Antibody Fv design against an Erysipelotrichales WYL domain-containing protein

The Fv covers a face of the target made of several strands, with loops and helices around its rim. This surface mixes aliphatic and aromatic side chains with charged ones. All structures and binding changes here are computed, not measured, and reflect how a prediction rates each variant's interface.

Target: MQDIRKLDTSADALRNSFDPYAYSKTKMYMYSGEPVAVFLRCHKMILNDVIDQFGQEIILQETKDSDYFIARIYSTETGIMYYAMQYALYCEILEPSELRERVRNNLRKALSVYEKDKA

Starting Fv: VH: QVQLVQSGGEVKKPGASVKVSCKASGYSLKLLDFSWVRQAPGQGLEWMGWIFPIAVITKYAQKVQGRVSMTIDTHTSTANMELRSLRSDDTAVYYCAKPFEFEVKSDDVLTLDVWGQGTTVTVSS VL: DVVMTQSPLSLPVTLGQPASISCRSSQSLRPSSNNDFLSWFQQRPGQSPRRLIYKASDRDSGVPDRFSGSGSGTDFTLKISRVEAEDVGVYYCMQDLLIRFTFGGGTKVEIK

Folding the sequences together gives this model.
Amino acid sequence: MQDIRKLDTSADALRNSFDPYAYSKTKMYMYSGEPVAVFLRCHKMILNDVIDQFGQEIILQETKDSDYFIARIYSTETGIMYYAMQYALYCEILEPSELRERVRNNLRKALSVYEKDKA
Amino acid sequence: QVQLVQSGGEVKKPGASVKVSCKASGYSLKLLDFSWVRQAPGQGLEWMGWIFPIAVITKYAQKVQGRVSMTIDTHTSTANMELRSLRSDDTAVYYCAKPFEFEVKSDDVLTLDVWGQGTTVTVSS
Amino acid sequence: DVVMTQSPLSLPVTLGQPASISCRSSQSLRPSSNNDFLSWFQQRPGQSPRRLIYKASDRDSGVPDRFSGSGSGTDFTLKISRVEAEDVGVYYCMQDLLIRFTFGGGTKVEIK
Repeated sequence: MQDIRKLDTSADALRNSFDPYAYSKTKMYMYSGEPVAVFLRCHKMILNDVIDQFGQEIILQETKDSDYFIARIYSTETGIMYYAMQYALYCEILEPSELRERVRNNLRKALSVYEKDKA
Repeated sequence: QVQLVQSGGEVKKPGASVKVSCKASGYSLKLLDFSWVRQAPGQGLEWMGWIFPIAVITKYAQKVQGRVSMTIDTHTSTANMELRSLRSDDTAVYYCAKPFEFEVKSDDVLTLDVWGQGTTVTVSS
Repeated sequence: DVVMTQSPLSLPVTLGQPASISCRSSQSLRPSSNNDFLSWFQQRPGQSPRRLIYKASDRDSGVPDRFSGSGSGTDFTLKISRVEAEDVGVYYCMQDLLIRFTFGGGTKVEIK
């Protein structure tokens, strides 16, 4: 119980396609579906949060930039997609490229909701 | 260009502890994580555990859980594995290794397959 | 823990002939992505292990192209197209999808 993840608040930069308060702590990013292994490039400020959310099978690796690390996580695709959208300023999907592209497209769509002059 | 050099072999009695050291040269351990793998005489490879220093995370194989401690001293570029309460079936060559499989397509990540030379630990009365 | 089963345990081969080693996992190593989390290692006599193949089929840097990996899900194969004297040793598969990583029992390749 004492290692239960730190809940990140709606102050996250996305503002956004998620509302973390709509999810209970025990069900945030817990979605049904086939598991997938995903490599995330993460800013160090989300280190504790990504461990709290996905730490059961997490593998961590340092990068050449000391402000970032790589996390390989193993969880459902839907939960990972929502997490990547919520923390878009602090993490990037590296692999699989299909999921990376889906997040990229979703972020373009989200941005266009706030901008009318995008070509 | 990266080398892992391990401490010398040891002979121990049952119930003792052993500490195996692994020193990296050619780069900072700050950029690495480590695994430990052992091999009993005439047997296959057995993964023992993994440590990632930036997050203070260790993952140990079930068989050694509770008897093993893995640490990294980034100042001296040295990884240490301590195995306590030694038994005769802990007789093995102990290898330190830099990640087996953690390959991702990114210029930002160092992906290496580097193994130490091995350290023989013999547990006998 | 994921159980990794190799066959055969011993594989005598003639120089210049092909060799084939099988590895089976107790559960799929291919999540809904298109990658398999399976590696092959070579251990020459008296030496430390060396990775040959990762992601089931990708050769590591400096590994000769006579080594190839194939298979997916639970069934994997390492092939050596033309065995050379330096290929003598023990070959291990390993899964790295789930922590605690596990090795197969090994396949000893010998020259007849």

Numbering is sequential along each chain. Binder residues are marked heavy-chain or light-chain, and unmarked residues belong to the target. The starting Fv is the first lead.

Variant 1. Heavy-chain L31->G changes a residue that grazes E62, light-chain S33->K one that grazes V36 and P96, and light-chain L98->R one that packs on Y74. After these mutations, the binder is predicted to gain affinity, and all three carry forward. The lysine lies against P96 and E98 and forms a salt bridge with E77. The arginine keeps the Y74 contact and pairs with E57. Matching these acidic residues probably helps, though no mutation is tested alone.

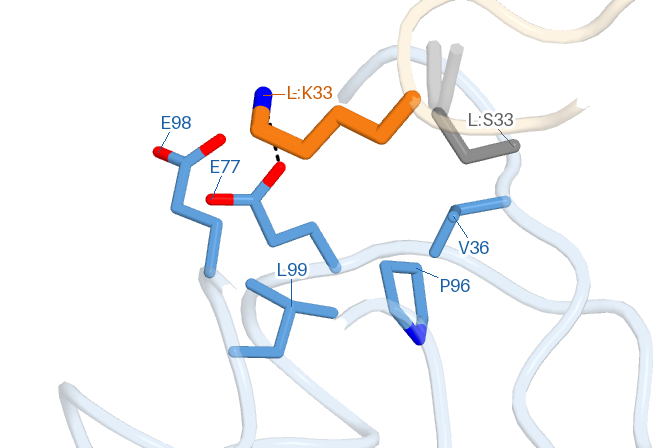
Light-chain S33->K near V36, E77, P96, E98 and L99, with the old side chain gray, the new one orange and target residues blue. Dashes in these pictures mark polar contacts in a single prediction; a bond that most other predictions lack is treated as absent in the text.

Variant 2. Heavy-chain D107->N alters a backbone hydrogen-bond partner of K64, light-chain K33->R the partner of E77, and light-chain F37->L a ring lying on A37 and R72. In silico, the set should lower affinity sharply, and the lead stands. No reliable pose emerges, so the cause is unclear, although leucine offers less flat packing surface than phenylalanine.

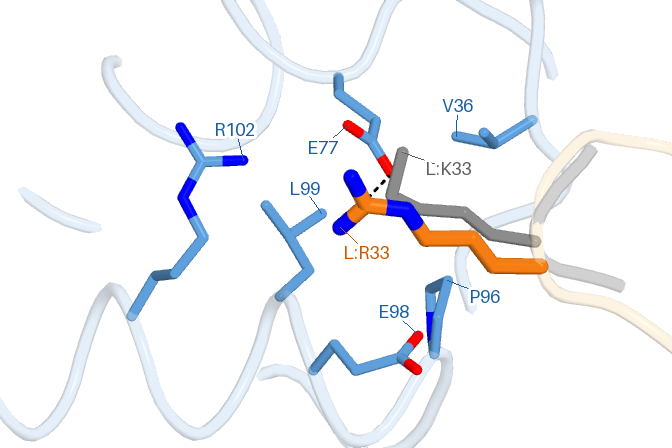
Light-chain K33->R with V36, E77, P96, E98, L99 and R102.

Variant 3. Heavy-chain K30->S changes a residue at the edge of E62. Light-chain N34->G removes a side chain hydrogen-bonded to the A37 backbone, and light-chain I99->L reshapes one packed on E57 and I59. The modelled binder is likely much looser than the current lead. The glycine loses A37, and the leucine only brushes its neighbors, losing the backbone hydrogen bond to E57. Both light-chain sites may depend on a precise fit.

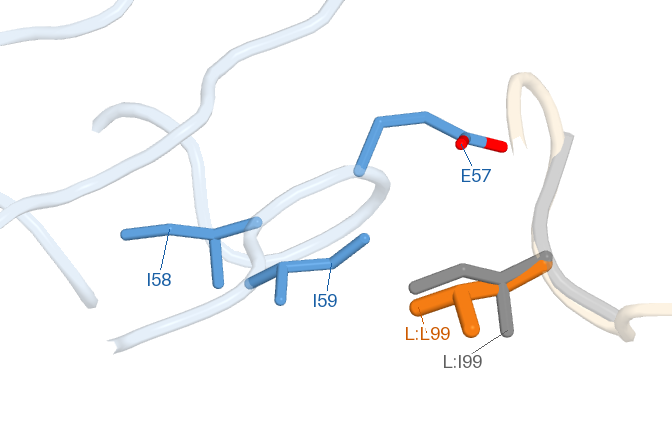
Light-chain I99->L beside E57, I58 and I59.

Variant 4. Heavy-chain L32->I affects a residue with no steady contact, heavy-chain K105->Y one that skims E95, and light-chain N34->I the partner of A37. The combination appears strongly detrimental to predicted binding. Both heavy-chain replacements make only marginal contact. The light-chain isoleucine packs on F39, but its side chain cannot hydrogen-bond to A37, which may be part of the cost.

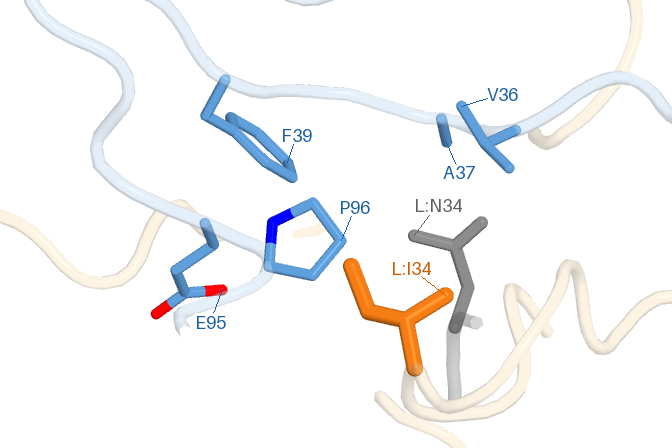
Light-chain N34->I among V36, A37, F39, E95 and P96.

Variant 5. Heavy-chain A55->I enlarges a residue just reaching I51 and L60, and heavy-chain F102->L replaces a ring on F39 and I59. Heavy-chain D108->L removes the charge paired with R41, and light-chain F101->G strips a ring from I59. After these mutations, a large loss in affinity is expected. The complex has no dependable pose, plausibly because two rings leave the hydrophobic center at once.

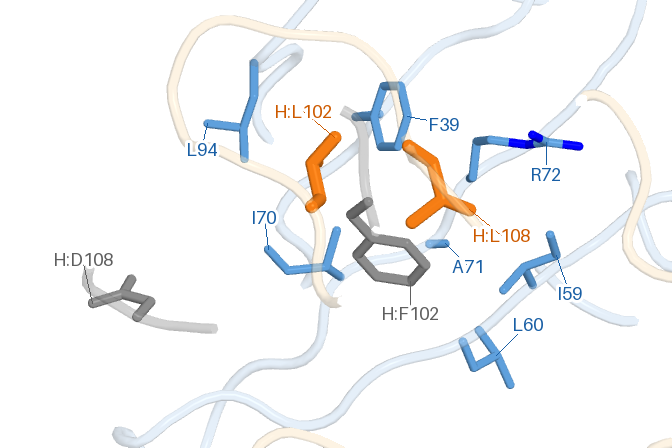
Heavy-chain F102->L and D108->L laid onto the earlier design's pose, with target residues including F39, I59, L60 and R72.

Variant 6. Heavy-chain F102->H and light-chain F101->L change the same two rings over I59. Heavy-chain L32->M alters a residue without steady contact, and light-chain L97->I one that packs on Y74 and binds R72 through its backbone. In silico, affinity should fall steeply. Again the pose is uncertain, consistent with this patch preferring large nonpolar rings.

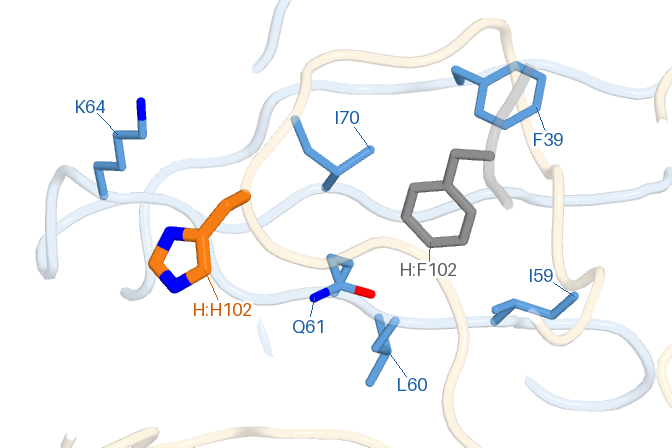
Heavy-chain F102->H laid onto the earlier design's pose, near F39, I59, L60, Q61, K64 and I70.

Variant 7. Heavy-chain I57->F enlarges a residue packed on I51, heavy-chain V104->P replaces one on F39 and L94, and light-chain N35->Y changes one with no steady contact. The modelled binder is likely tighter, and it becomes the current lead. The phenylalanine spans I51, I58 and L60, while the proline and tyrosine contribute little contact. The pose shifts, adding backbone hydrogen bonds to Q61 but breaking the salt bridge from heavy-chain D108 to R41. Fuller coverage of the aliphatic patch may explain the gain.

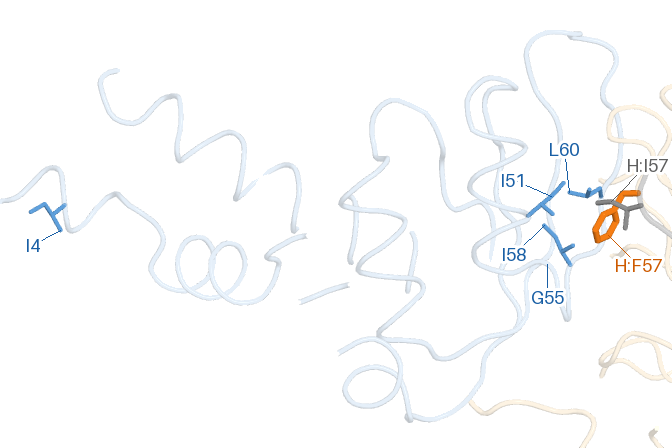
Heavy-chain I57->F with I4, I51, G55, I58 and L60.

Variant 8. Heavy-chain A55->G removes a methyl group from L47, light-chain P31->S changes a residue skirting P35, V36 and Y74, and light-chain I99->L revisits the contact with E57 and I59. The set appears very harmful to predicted binding. No trustworthy pose is available to explain it, though this leucine has now accompanied a large drop twice.

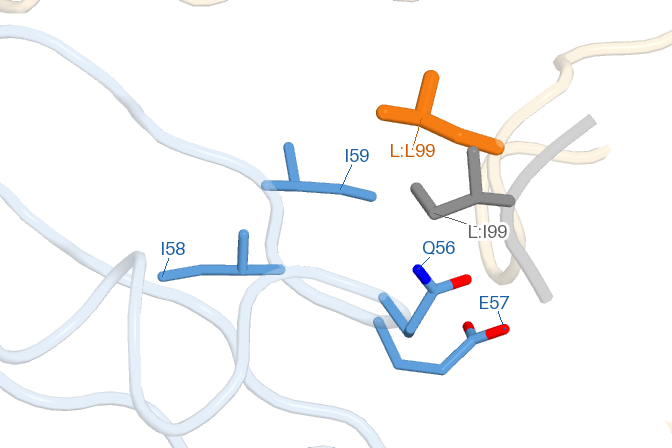
Light-chain I99->L near Q56, E57, I58 and I59.

Variant 9. All mutations are in the heavy chain. Heavy-chain D33->S changes a residue grazing L60, Q61 and E62, and heavy-chain I54->L one packed on E62. Heavy-chain D107->P alters a residue now without steady contact, and heavy-chain L110->D one packed on F39, I59 and Q61. After these mutations, the binder is predicted to gain affinity, and all four join the lead. The leucine reaches L47, the serine stays marginal and the new aspartate has no steady contact. The proline's backbone binds K64, and heavy-chain D108 regains R41 and its own backbone bond to K64. Proline may steady CDR-H3, and removing a negative charge near E62 may also help.

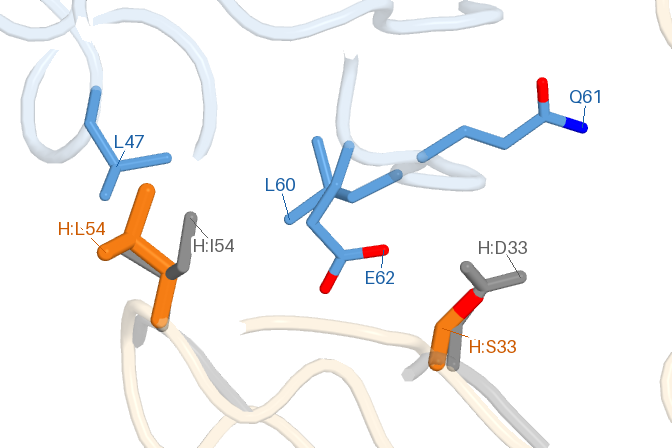
Heavy-chain I54->L and D33->S with L47, L60, Q61 and E62.

Variant 10. Heavy-chain F52->L replaces a ring on L60, Q61 and E62, and heavy-chain D108->S removes the partner of R41. Light-chain N34->M changes the partner of A37, and light-chain R98->N that of E57. In silico, these should weaken binding greatly. The pose is unresolved, but giving up two salt bridges and a ring together is a plausible cause.

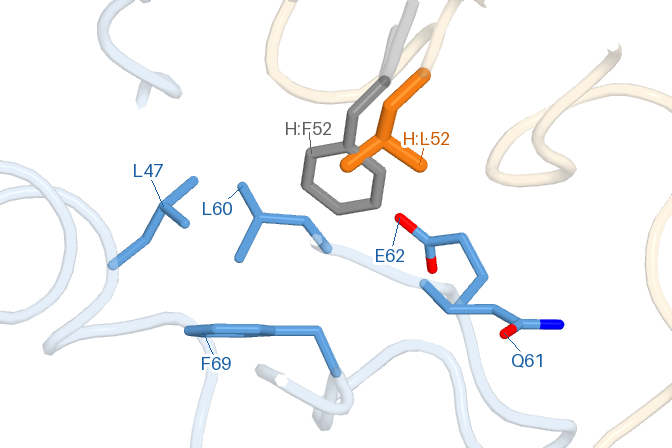
Heavy-chain F52->L with L47, L60, Q61, E62 and F69.

Variant 11. Heavy-chain P104->F enlarges a residue now resting on L94 and E95. Light-chain N34->Y changes the partner of A37, light-chain F37->E a ring on A37, F39 and R72, and light-chain I99->Y a contact with E57 and I59. The modelled binder is likely far looser. The phenylalanine adds F39 and I70, the first tyrosine hydrogen-bonds to E77, and the glutamate pairs with R72. These gains apparently fail to offset lost light-chain packing on A37, F39 and I59, and the loss of E98 by light-chain K33.

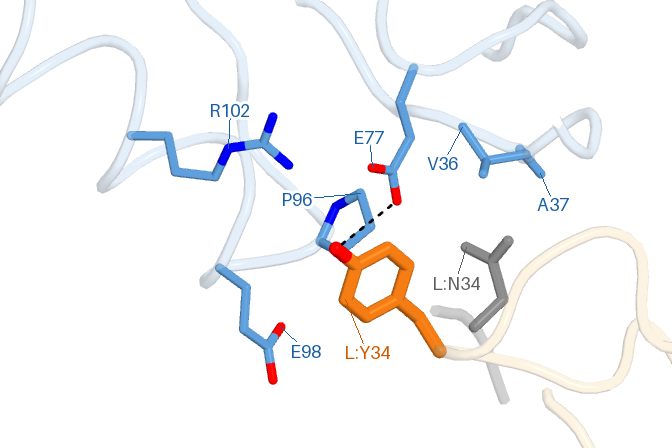
Light-chain N34->Y among V36, A37, E77, P96, E98 and R102.

Variant 12. Heavy-chain L54->I reshapes a contact with L47, and heavy-chain D108->S again removes the partner of R41. Light-chain S32->G changes a residue grazing E34, and light-chain K33->D reverses a charge now paired with both E77 and E98. The set appears highly unfavorable to predicted binding. The isoleucine, serine and glycine make only faint contacts, and the aspartate sits near E98. Lost salt bridges and repulsion probably contribute.

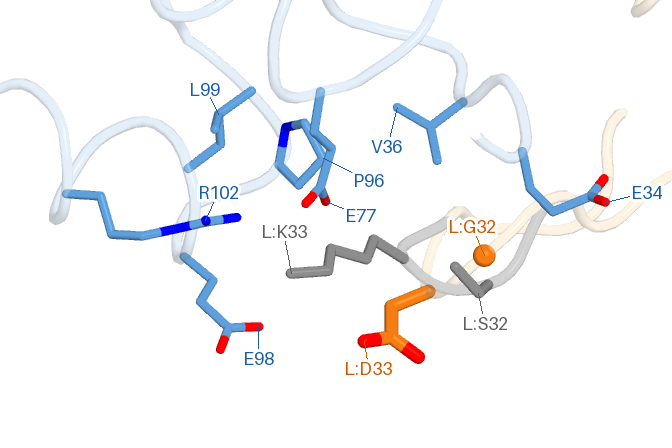
Light-chain K33->D and S32->G with target residues including E34, V36, E77, E98 and R102.

Variant 13. Light-chain N34->D changes the partner of A37, light-chain L97->F a contact with R72 and Y74, and light-chain R98->N the partner of E57. After these mutations, affinity is expected to drop far below the current lead's. The phenylalanine keeps both contacts, but the aspartate and asparagine disengage, and light-chain K33 loses its salt bridges. Less positive charge probably suits this acidic rim poorly.

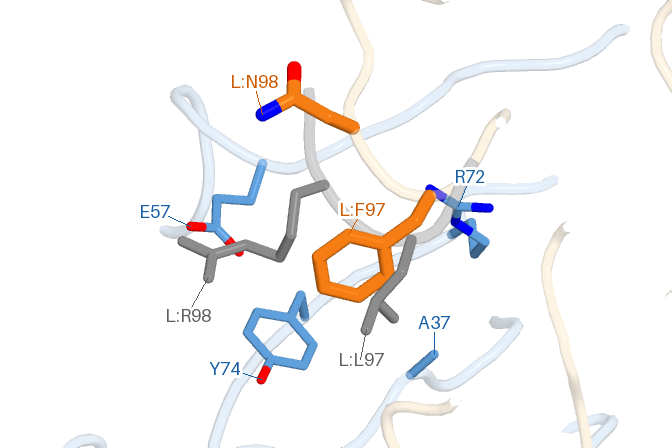
Light-chain L97->F and R98->N with A37, E57, R72 and Y74.

Variant 14. Heavy-chain P53->A changes a residue skimming E62, and heavy-chain F57->W the ring on I51, I58 and L60. Light-chain N34->Q lengthens the partner of A37, and light-chain L97->F enlarges the contact with R72 and Y74. In silico, affinity should fall substantially. The alanine has no steady contact, the tryptophan covers the same patch, and the glutamine keeps the A37 hydrogen bond. The phenylalanine's backbone bond moves from R72 to Y74, and light-chain K33 again loses its salt bridges. The larger residues may disturb the light-chain loops.

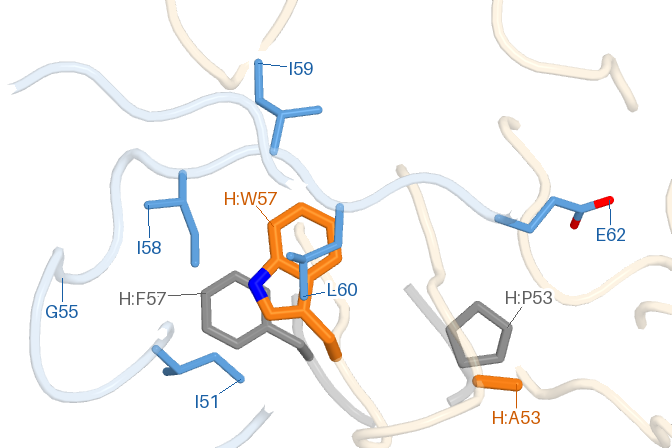
Heavy-chain F57->W and P53->A with I51, G55, I58, I59, L60 and E62.

The best design is variant 9, which also carries the mutations of variants 1 and 7. It has a confidently modelled interface and is predicted to bind far better than the starting Fv.

Final Fv: VH: QVQLVQSGGEVKKPGASVKVSCKASGYSLKGLSFSWVRQAPGQGLEWMGWIFPLAVFTKYAQKVQGRVSMTIDTHTSTANMELRSLRSDDTAVYYCAKPFEFEPKSPDVDTLDVWGQGTTVTVSS VL: DVVMTQSPLSLPVTLGQPASISCRSSQSLRPSKNYDFLSWFQQRPGQSPRRLIYKASDRDSGVPDRFSGSGSGTDFTLKISRVEAEDVGVYYCMQDLRIRFTFGGGTKVEIK

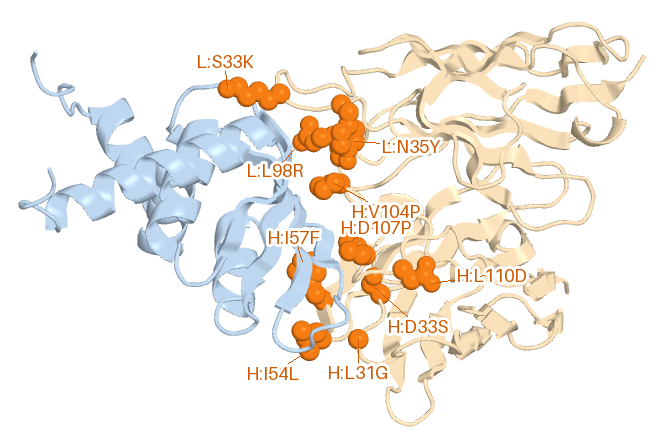
The final complex, with the target pale blue, the binder pale orange and side chains that differ from the start as orange spheres.

The predictions favor aromatic cover for the target's hydrophobic center: heavy-chain W50, F52 and F57 around L60, heavy-chain F102 and light-chain F37 on F39, and light-chain F101 on I59. Aliphatic residues complete it, with heavy-chain L54 and A55 on L47, light-chain L97 on Y74 and light-chain I99 on I59.

At the rim they favor complementary charge: light-chain K33 for E77 and E98, light-chain R98 for E57, and heavy-chain D108 for R41. Backbone hydrogen bonds to K64, R72 and E57 accompany these, as does the short amide of light-chain N34 at A37.

They disfavor shrinking the central rings, removing or reversing those charges, and replacing light-chain N34 or I99, even with close relatives. Every variant combines mutations, so each single-position preference remains an inference.